A single histidine sits near the end of a helix at this binding site, among leucines and aromatic rings and beside a loop rich in aspartate. The target is a metal-binding protein from the Sulfolobaceae, possibly just one domain of it, and the binder is a helical miniprotein of 94 residues.

Target sequence: MEDSRSLKKAEISVKQGRIVKLVSSDSFFSIFVFLGKDKSKDHILDEDSCDCKSFVFRKIYRGDGFCYHVLALKMAMEKENYRTLRASSKEVFEVLLEIHAYGKSLKLRKLLVRQ

Starting binder: QRREDEARFERLPRKMFFARLFRRLAAQAGEAEVERRSKEIDELADAIAELLMELRRDPEGVSEEEVLEKVQRIIAAIRAGDLTAETLEAVINQ

Predicted complex (target, then binder):
Amino acid sequence: MEDSRSLKKAEISVKQGRIVKLVSSDSFFSIFVFLGKDKSKDHILDEDSCDCKSFVFRKIYRGDGFCYHVLALKMAMEKENYRTLRASSKEVFEVLLEIHAYGKSLKLRKLLVRQ
Amino acid sequence: QRREDEARFERLPRKMFFARLFRRLAAQAGEAEVERRSKEIDELADAIAELLMELRRDPEGVSEEEVLEKVQRIIAAIRAGDLTAETLEAVINQ
Repeated sequence: MEDSRSLKKAEISVKQGRIVKLVSSDSFFSIFVFLGKDKSKDHILDEDSCDCKSFVFRKIYRGDGFCYHVLALKMAMEKENYRTLRASSKEVFEVLLEIHAYGKSLKLRKLLVRQ
Repeated sequence: QRREDEARFERLPRKMFFARLFRRLAAQAGEAEVERRSKEIDELADAIAELLMELRRDPEGVSEEEVLEKVQRIIAAIRAGDLTAETLEAVINQ
């Protein structure tokens, strides 16, 4: 079981609206993003994994465990408490590439403002 | 060793993400398709993860458009039920 500090951070993160689902307009594919705030990075994640260093460290050295980002996603999905953005498949992939390559997506910020 | 650990920290989450994405798409055709193509899916996810590492390291050698085009080809192949060794080779070697 995850510790209470991680669960508290996850709950706060959901209330802050940090979980965003980005859905392609053809609905064949979607991603979840944990929004970075201030100097923190955006993270691509799903129910079982995250691209953050905490999750990767646990995966490589411990074999299991969830970072608080994944815990937040699980909470958000259970309560359907996340913002959904729609974009073309190309736009969704552009956001994904920006996050994986650069750590943060300006395209995602433009989508958040526009929608 | 530290360089290899750093590469694993960067590459592993990218591979895991694409492998799960491709499996979800393949599962739309049925769980038998996912199992039949599991090796190809893992190899394609690994190839995309490597391209993303290269994009970050050397953007003049790999463009965002190249990565996008390859991912779109993989998705189209999965939707068509046409994820074969030939599709894998075309994506990896182009």

Every structure and outcome here is a computational prediction, with no experiment behind it. Each trial makes one substitution in the working design, the best binder so far, and is compared with it.

## Trial 1: position 64

What happens if we change binder glutamate 64 to leucine?

Prediction: The design ranks better. On the binder's third helix, Glu64 hydrogen-bonds to target Tyr102, whereas leucine rests against target Leu97. Covering that hydrophobic side chain probably outweighs the lost bond and some lost packing along the first helix. Leu64 joins the working design.

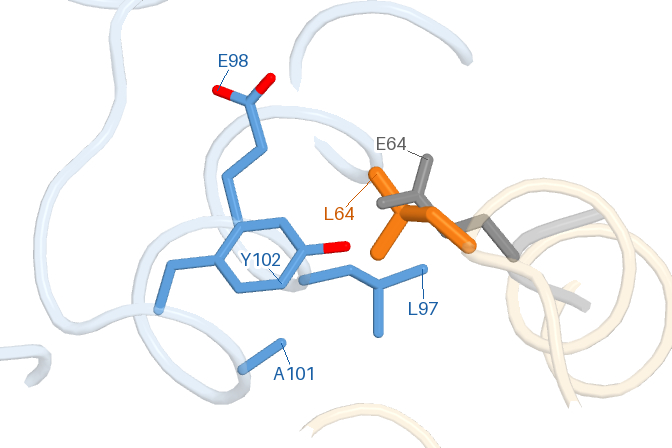
Glutamate 64 (old side chain, gray) to leucine (new, orange), with target Leu97, Glu98, Ala101 and Tyr102 in blue. Here and below, any dashes link polar atoms that lie close in one sampled model; some don't hold up in repeat predictions, and the text doesn't count them.

## Trial 2: position 17

How does changing phenylalanine 17 to leucine fare?

Prediction: It ranks worse. From the first helix, both side chains reach target Ile44, Leu96 and His100, though neighboring binder Phe18 loses touch with His100. The broad ring may fill this space more completely than leucine can.

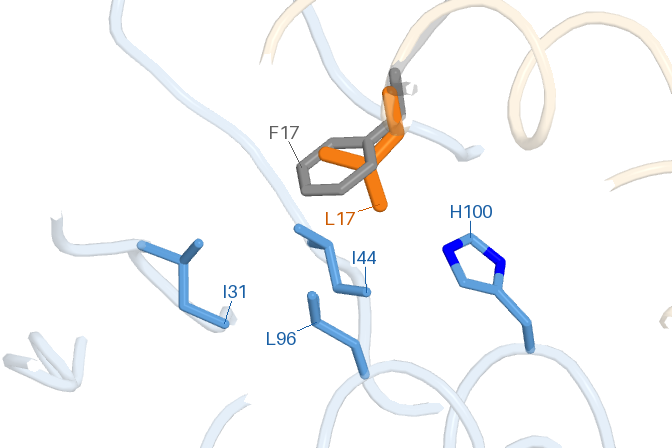
Phenylalanine 17 to leucine, with target Ile31, Ile44, Leu96 and His100.

## Trial 3: position 20

Suppose we change arginine 20 to phenylalanine?

Prediction: The ranking hardly moves. This first-helix arginine forms salt bridges with target Asp46 and Asp48, while the ring finds no lasting partner. The bridges may be worth little, or the binder's new packing against target Leu97 and Glu94 may compensate. Arg20 stays.

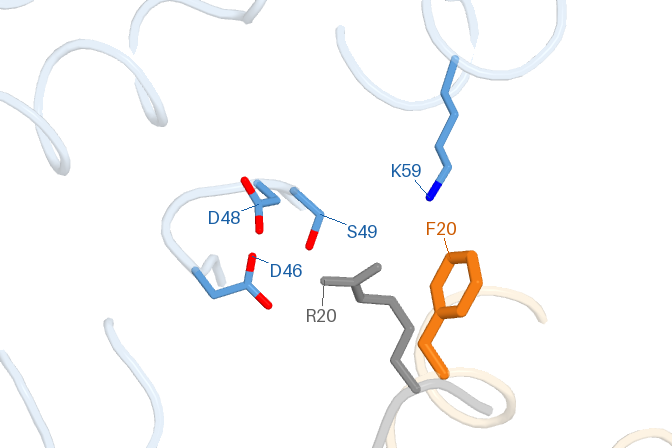
Arginine 20 to phenylalanine, with target Asp46, Asp48, Ser49 and Lys59.

## Trial 4: position 55

What comes of changing leucine 55 to tyrosine?

Prediction: This variant ranks worse. Like the leucine on the second helix, tyrosine lies against target Ala101 and Tyr102, and it adds a hydrogen bond to Tyr102. But binder Phe17 loses target His100, suggesting that the larger ring disturbs the fit nearby.

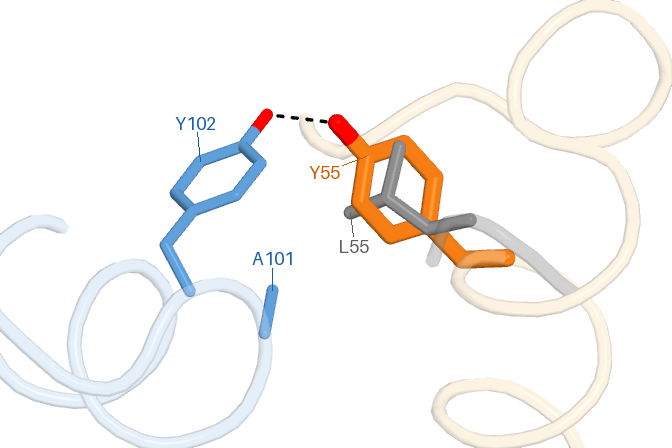
Leucine 55 to tyrosine, with target Ala101 and Tyr102.

## Trial 5: position 8

And arginine 8 to tryptophan, early in the first helix?

Prediction: The two designs rank about level. Arginine only grazes target Ile60, and tryptophan settles against it. Binder Phe9 gives up Ile60 at the same time, so one hydrophobic contact may simply replace another. Arg8 is retained.

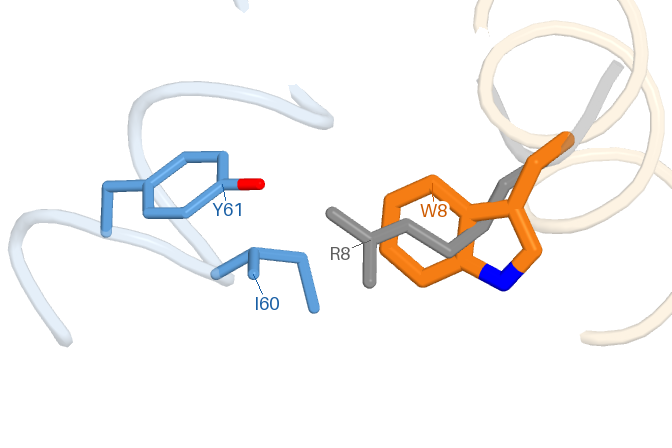
Arginine 8 to tryptophan, with target Ile60 and Tyr61.

## Trial 6: position 52

What if we change leucine 52 to arginine?

Prediction: The result ranks far worse. Leu52, on the second helix, touches target Ala101, but with arginine the binder cannot be placed reliably on the target. That leaves no contacts to interpret, though a long, charged side chain plausibly fits badly beside this nonpolar surface.

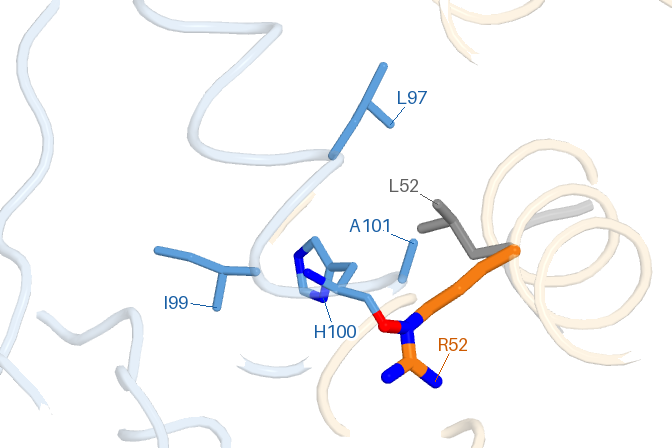
Leucine 52 to arginine, with target Leu97, Ile99, His100 and Ala101.

## Trial 7: position 52

Where does changing leucine 52 to lysine leave us?

Prediction: It too ranks far worse. In place of leucine's contact with target Ala101, we again have no trustworthy arrangement of the complex. Lysine is slimmer than arginine, which points to their shared charge, costly to shield from water, as a likely problem.

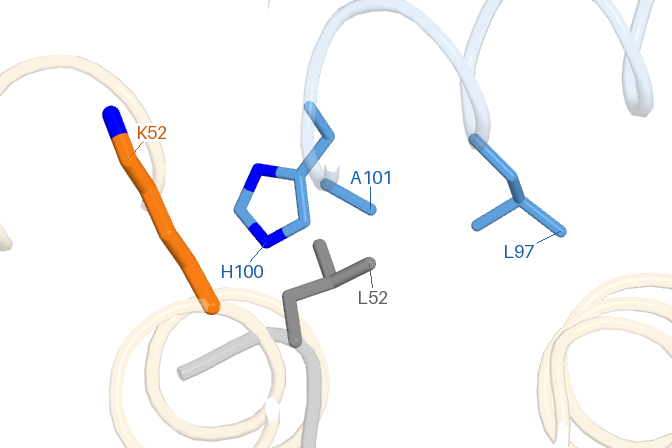
Leucine 52 to lysine, with target Leu97, His100 and Ala101.

## Trial 8: position 56

What follows from changing arginine 56 to phenylalanine?

Prediction: The substitution ranks worse. This second-helix arginine lies near the like charge of target Lys41, but it also leans on target Ala101 and hydrogen-bonds to its backbone. Phenylalanine cannot donate that bond and merely brushes Ala101, apparently losing more than it gains by removing the repulsion.

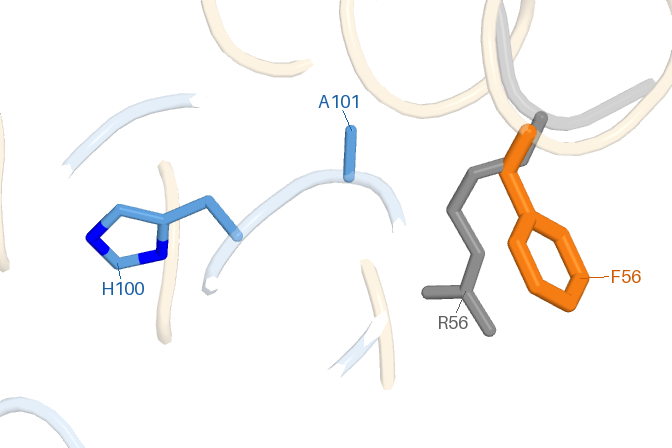
Arginine 56 to phenylalanine, with target His100 and Ala101.

## Trial 9: position 25

What is the effect of changing leucine 25 to alanine?

Prediction: The design ranks much as before. Leucine reaches from the first helix to target Phe28, which alanine scarcely meets. Binder Phe17 picks up target Phe29 and Ile31, perhaps making up the difference. The working design keeps Leu25.

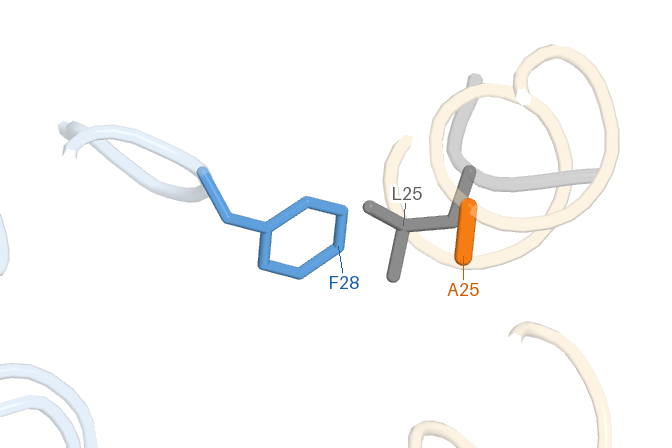
Leucine 25 to alanine, with target Phe28.

## Trial 10: position 65

How about glutamate 65 to aspartate, on the third helix?

Prediction: The ranking is essentially unchanged. Glutamate sits near another negative charge, target Glu94, while the shorter aspartate has no consistent target contact. The repulsion seems to matter little, and Glu65 remains.

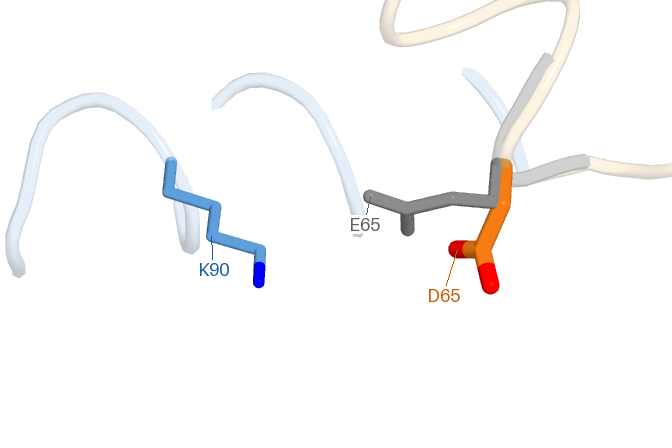
Glutamate 65 to aspartate, with target Lys90.

## Trial 11: position 52

What happens when we change leucine 52 to phenylalanine?

Prediction: It ranks worse. The ring extends leucine's contact with target Ala101 to Leu97 and His100, but binder Arg56 loses its packing on Ala101 and binder Val67 loses Leu97. It probably crowds its neighbors. Taken with the charged variants, this suggests a space suited to a medium-sized hydrophobic residue.

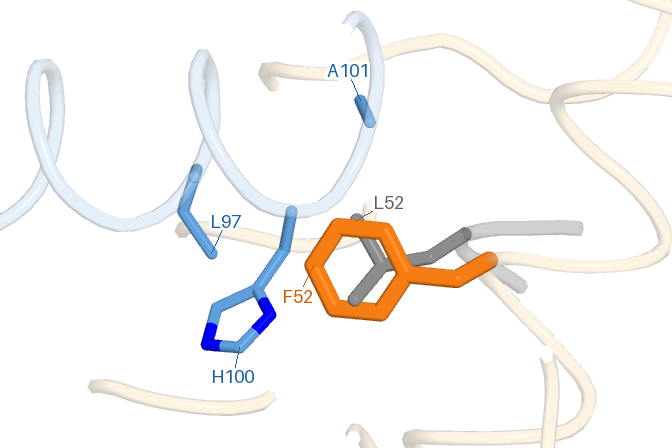
Leucine 52 to phenylalanine, with target Leu97, His100 and Ala101.

## Trial 12: position 17

Suppose we change phenylalanine 17 to isoleucine?

Prediction: The variant ranks worse. Isoleucine keeps target Ile44 and His100 but trades Leu96 for Asp51, a poor partner for a hydrocarbon. New hydrogen bonds form from binder Arg20 and Arg24, yet the ranking still falls. Since leucine also does worse here, the ring's size and flat shape probably matter.

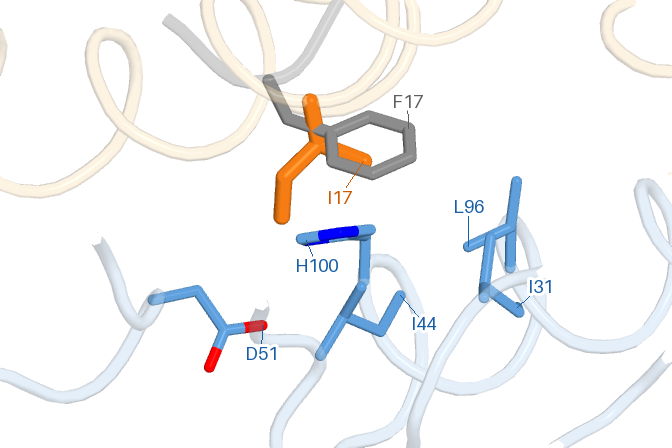
Phenylalanine 17 to isoleucine, with target Ile31, Ile44, Asp51, Leu96 and His100.

## Trial 13: position 79

How does changing arginine 79 to lysine compare?

Prediction: It ranks about the same. Both side chains extend from the third helix to lie against target Phe28, so a long, positively charged residue of either kind seems adequate. Arg79 stays.

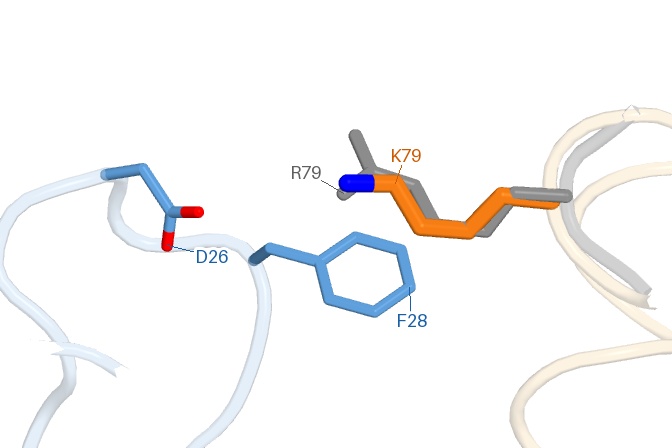
Arginine 79 to lysine, with target Asp26 and Phe28.

## Trial 14: position 13

What comes of changing proline 13 to isoleucine?

Prediction: The design ranks far better. Isoleucine keeps proline's contacts with target Asp51 and Val56 and adds Lys53. Binder Phe9 leaves target Ile60 and gains Lys53, while binder Phe18 and Leu52 both gain target Leu97.

Proline lacks the backbone NH that a helix uses for hydrogen bonding. Replacing it may therefore steady the first helix as well as add hydrophobic surface, although this trial cannot separate the two effects. Ile13 enters the working design.

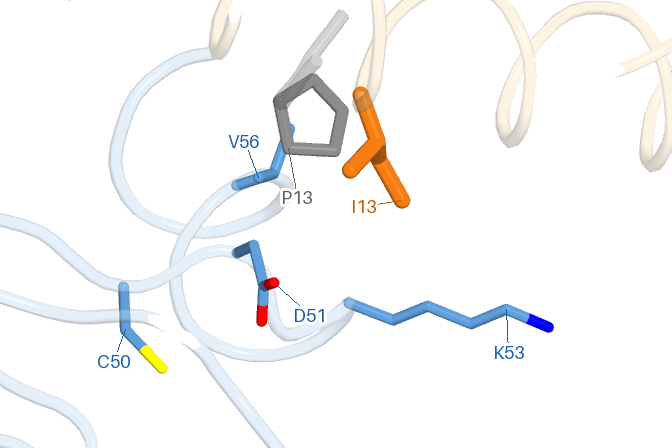
Proline 13 to isoleucine, with target Cys50, Asp51, Lys53 and Val56.

## Trial 15: position 28

What if we change the binder's glutamine 28 to glutamate?

Prediction: The substitution ranks worse. Glutamine, late in the first helix, rests on target Phe28, while glutamate holds no stable contact. The salt bridge from binder Arg79 to target Asp26 also disappears. An added negative charge may be unwelcome near that acidic loop residue, or may draw the arginine away.

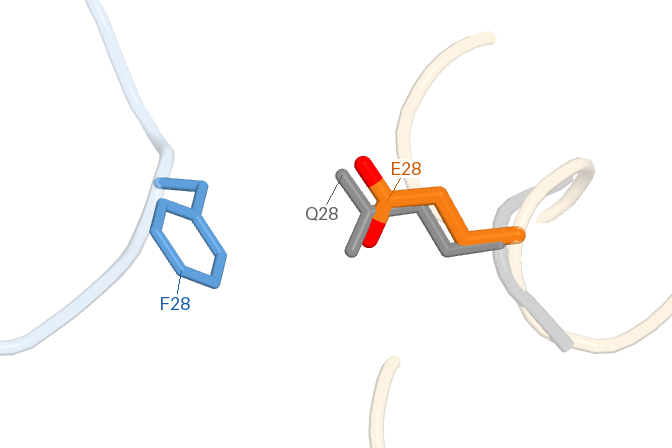
Glutamine 28 to glutamate, with target Phe28.

## Trial 16: position 75

And isoleucine 75 to asparagine, on the third helix?

Prediction: This variant ranks better. Both residues touch target Phe93, so the direct contact does not explain the gain. Binder Leu25 now reaches Phe93 too, and binder Gln72 meets target Lys90, so the smaller side chain may let the helices settle closer. Asn75 is carried forward.

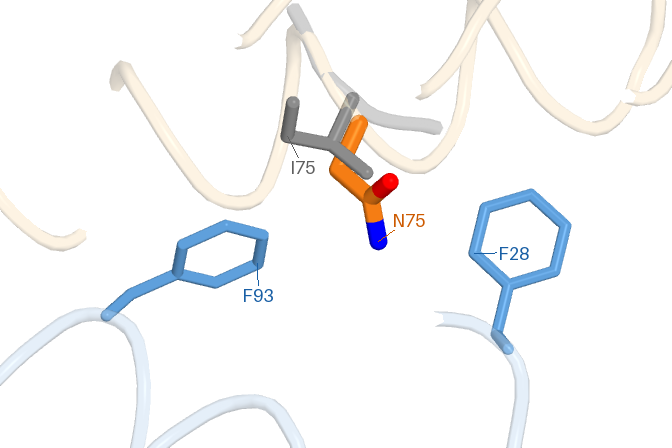
Isoleucine 75 to asparagine, with target Phe28 and Phe93.

## What the target wants

The best design overall combines glutamate 64 to leucine, proline 13 to isoleucine and isoleucine 75 to asparagine. It ranks far better than the starting binder, and its interface is predicted with confidence.

Final binder: QRREDEARFERLIRKMFFARLFRRLAAQAGEAEVERRSKEIDELADAIAELLMELRRDPEGVSLEEVLEKVQRINAAIRAGDLTAETLEAVINQ

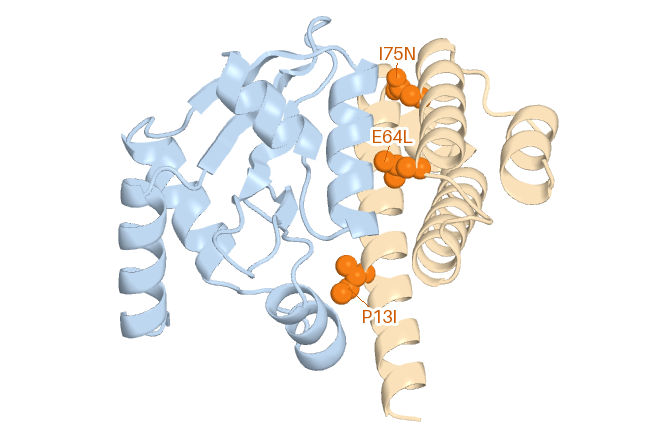
The whole final complex, with the target in pale blue, the binder in pale orange and the side chains that differ from the start as orange spheres.

The predictions favor hydrophobic cover for the target helix bearing Phe93, Leu96, Leu97 and His100. Binder Phe18, Leu52, Leu64, Val67, Leu68 and Val71 gather around target Leu97, with leucine preferred to glutamate at 64 and to every replacement tried at 52. Binder position 17 does best with an aromatic ring against target Ile44, Leu96 and His100. Position 13 favors isoleucine over proline, working alongside binder Phe9 on target Lys53 and Val56.

Polar residues have their places too. The predictions favor Asn75 beside target Phe93, neutral Gln28 against target Phe28, and arginine over phenylalanine at binder position 56. Binder positions 8, 20, 25, 65 and 79 tolerate the substitutions tried.

The choices to avoid, on these predictions, are positive charge at binder position 52 above all, then aromatic rings at 52, 55 or 56, smaller aliphatic residues at 17, and negative charge at 28.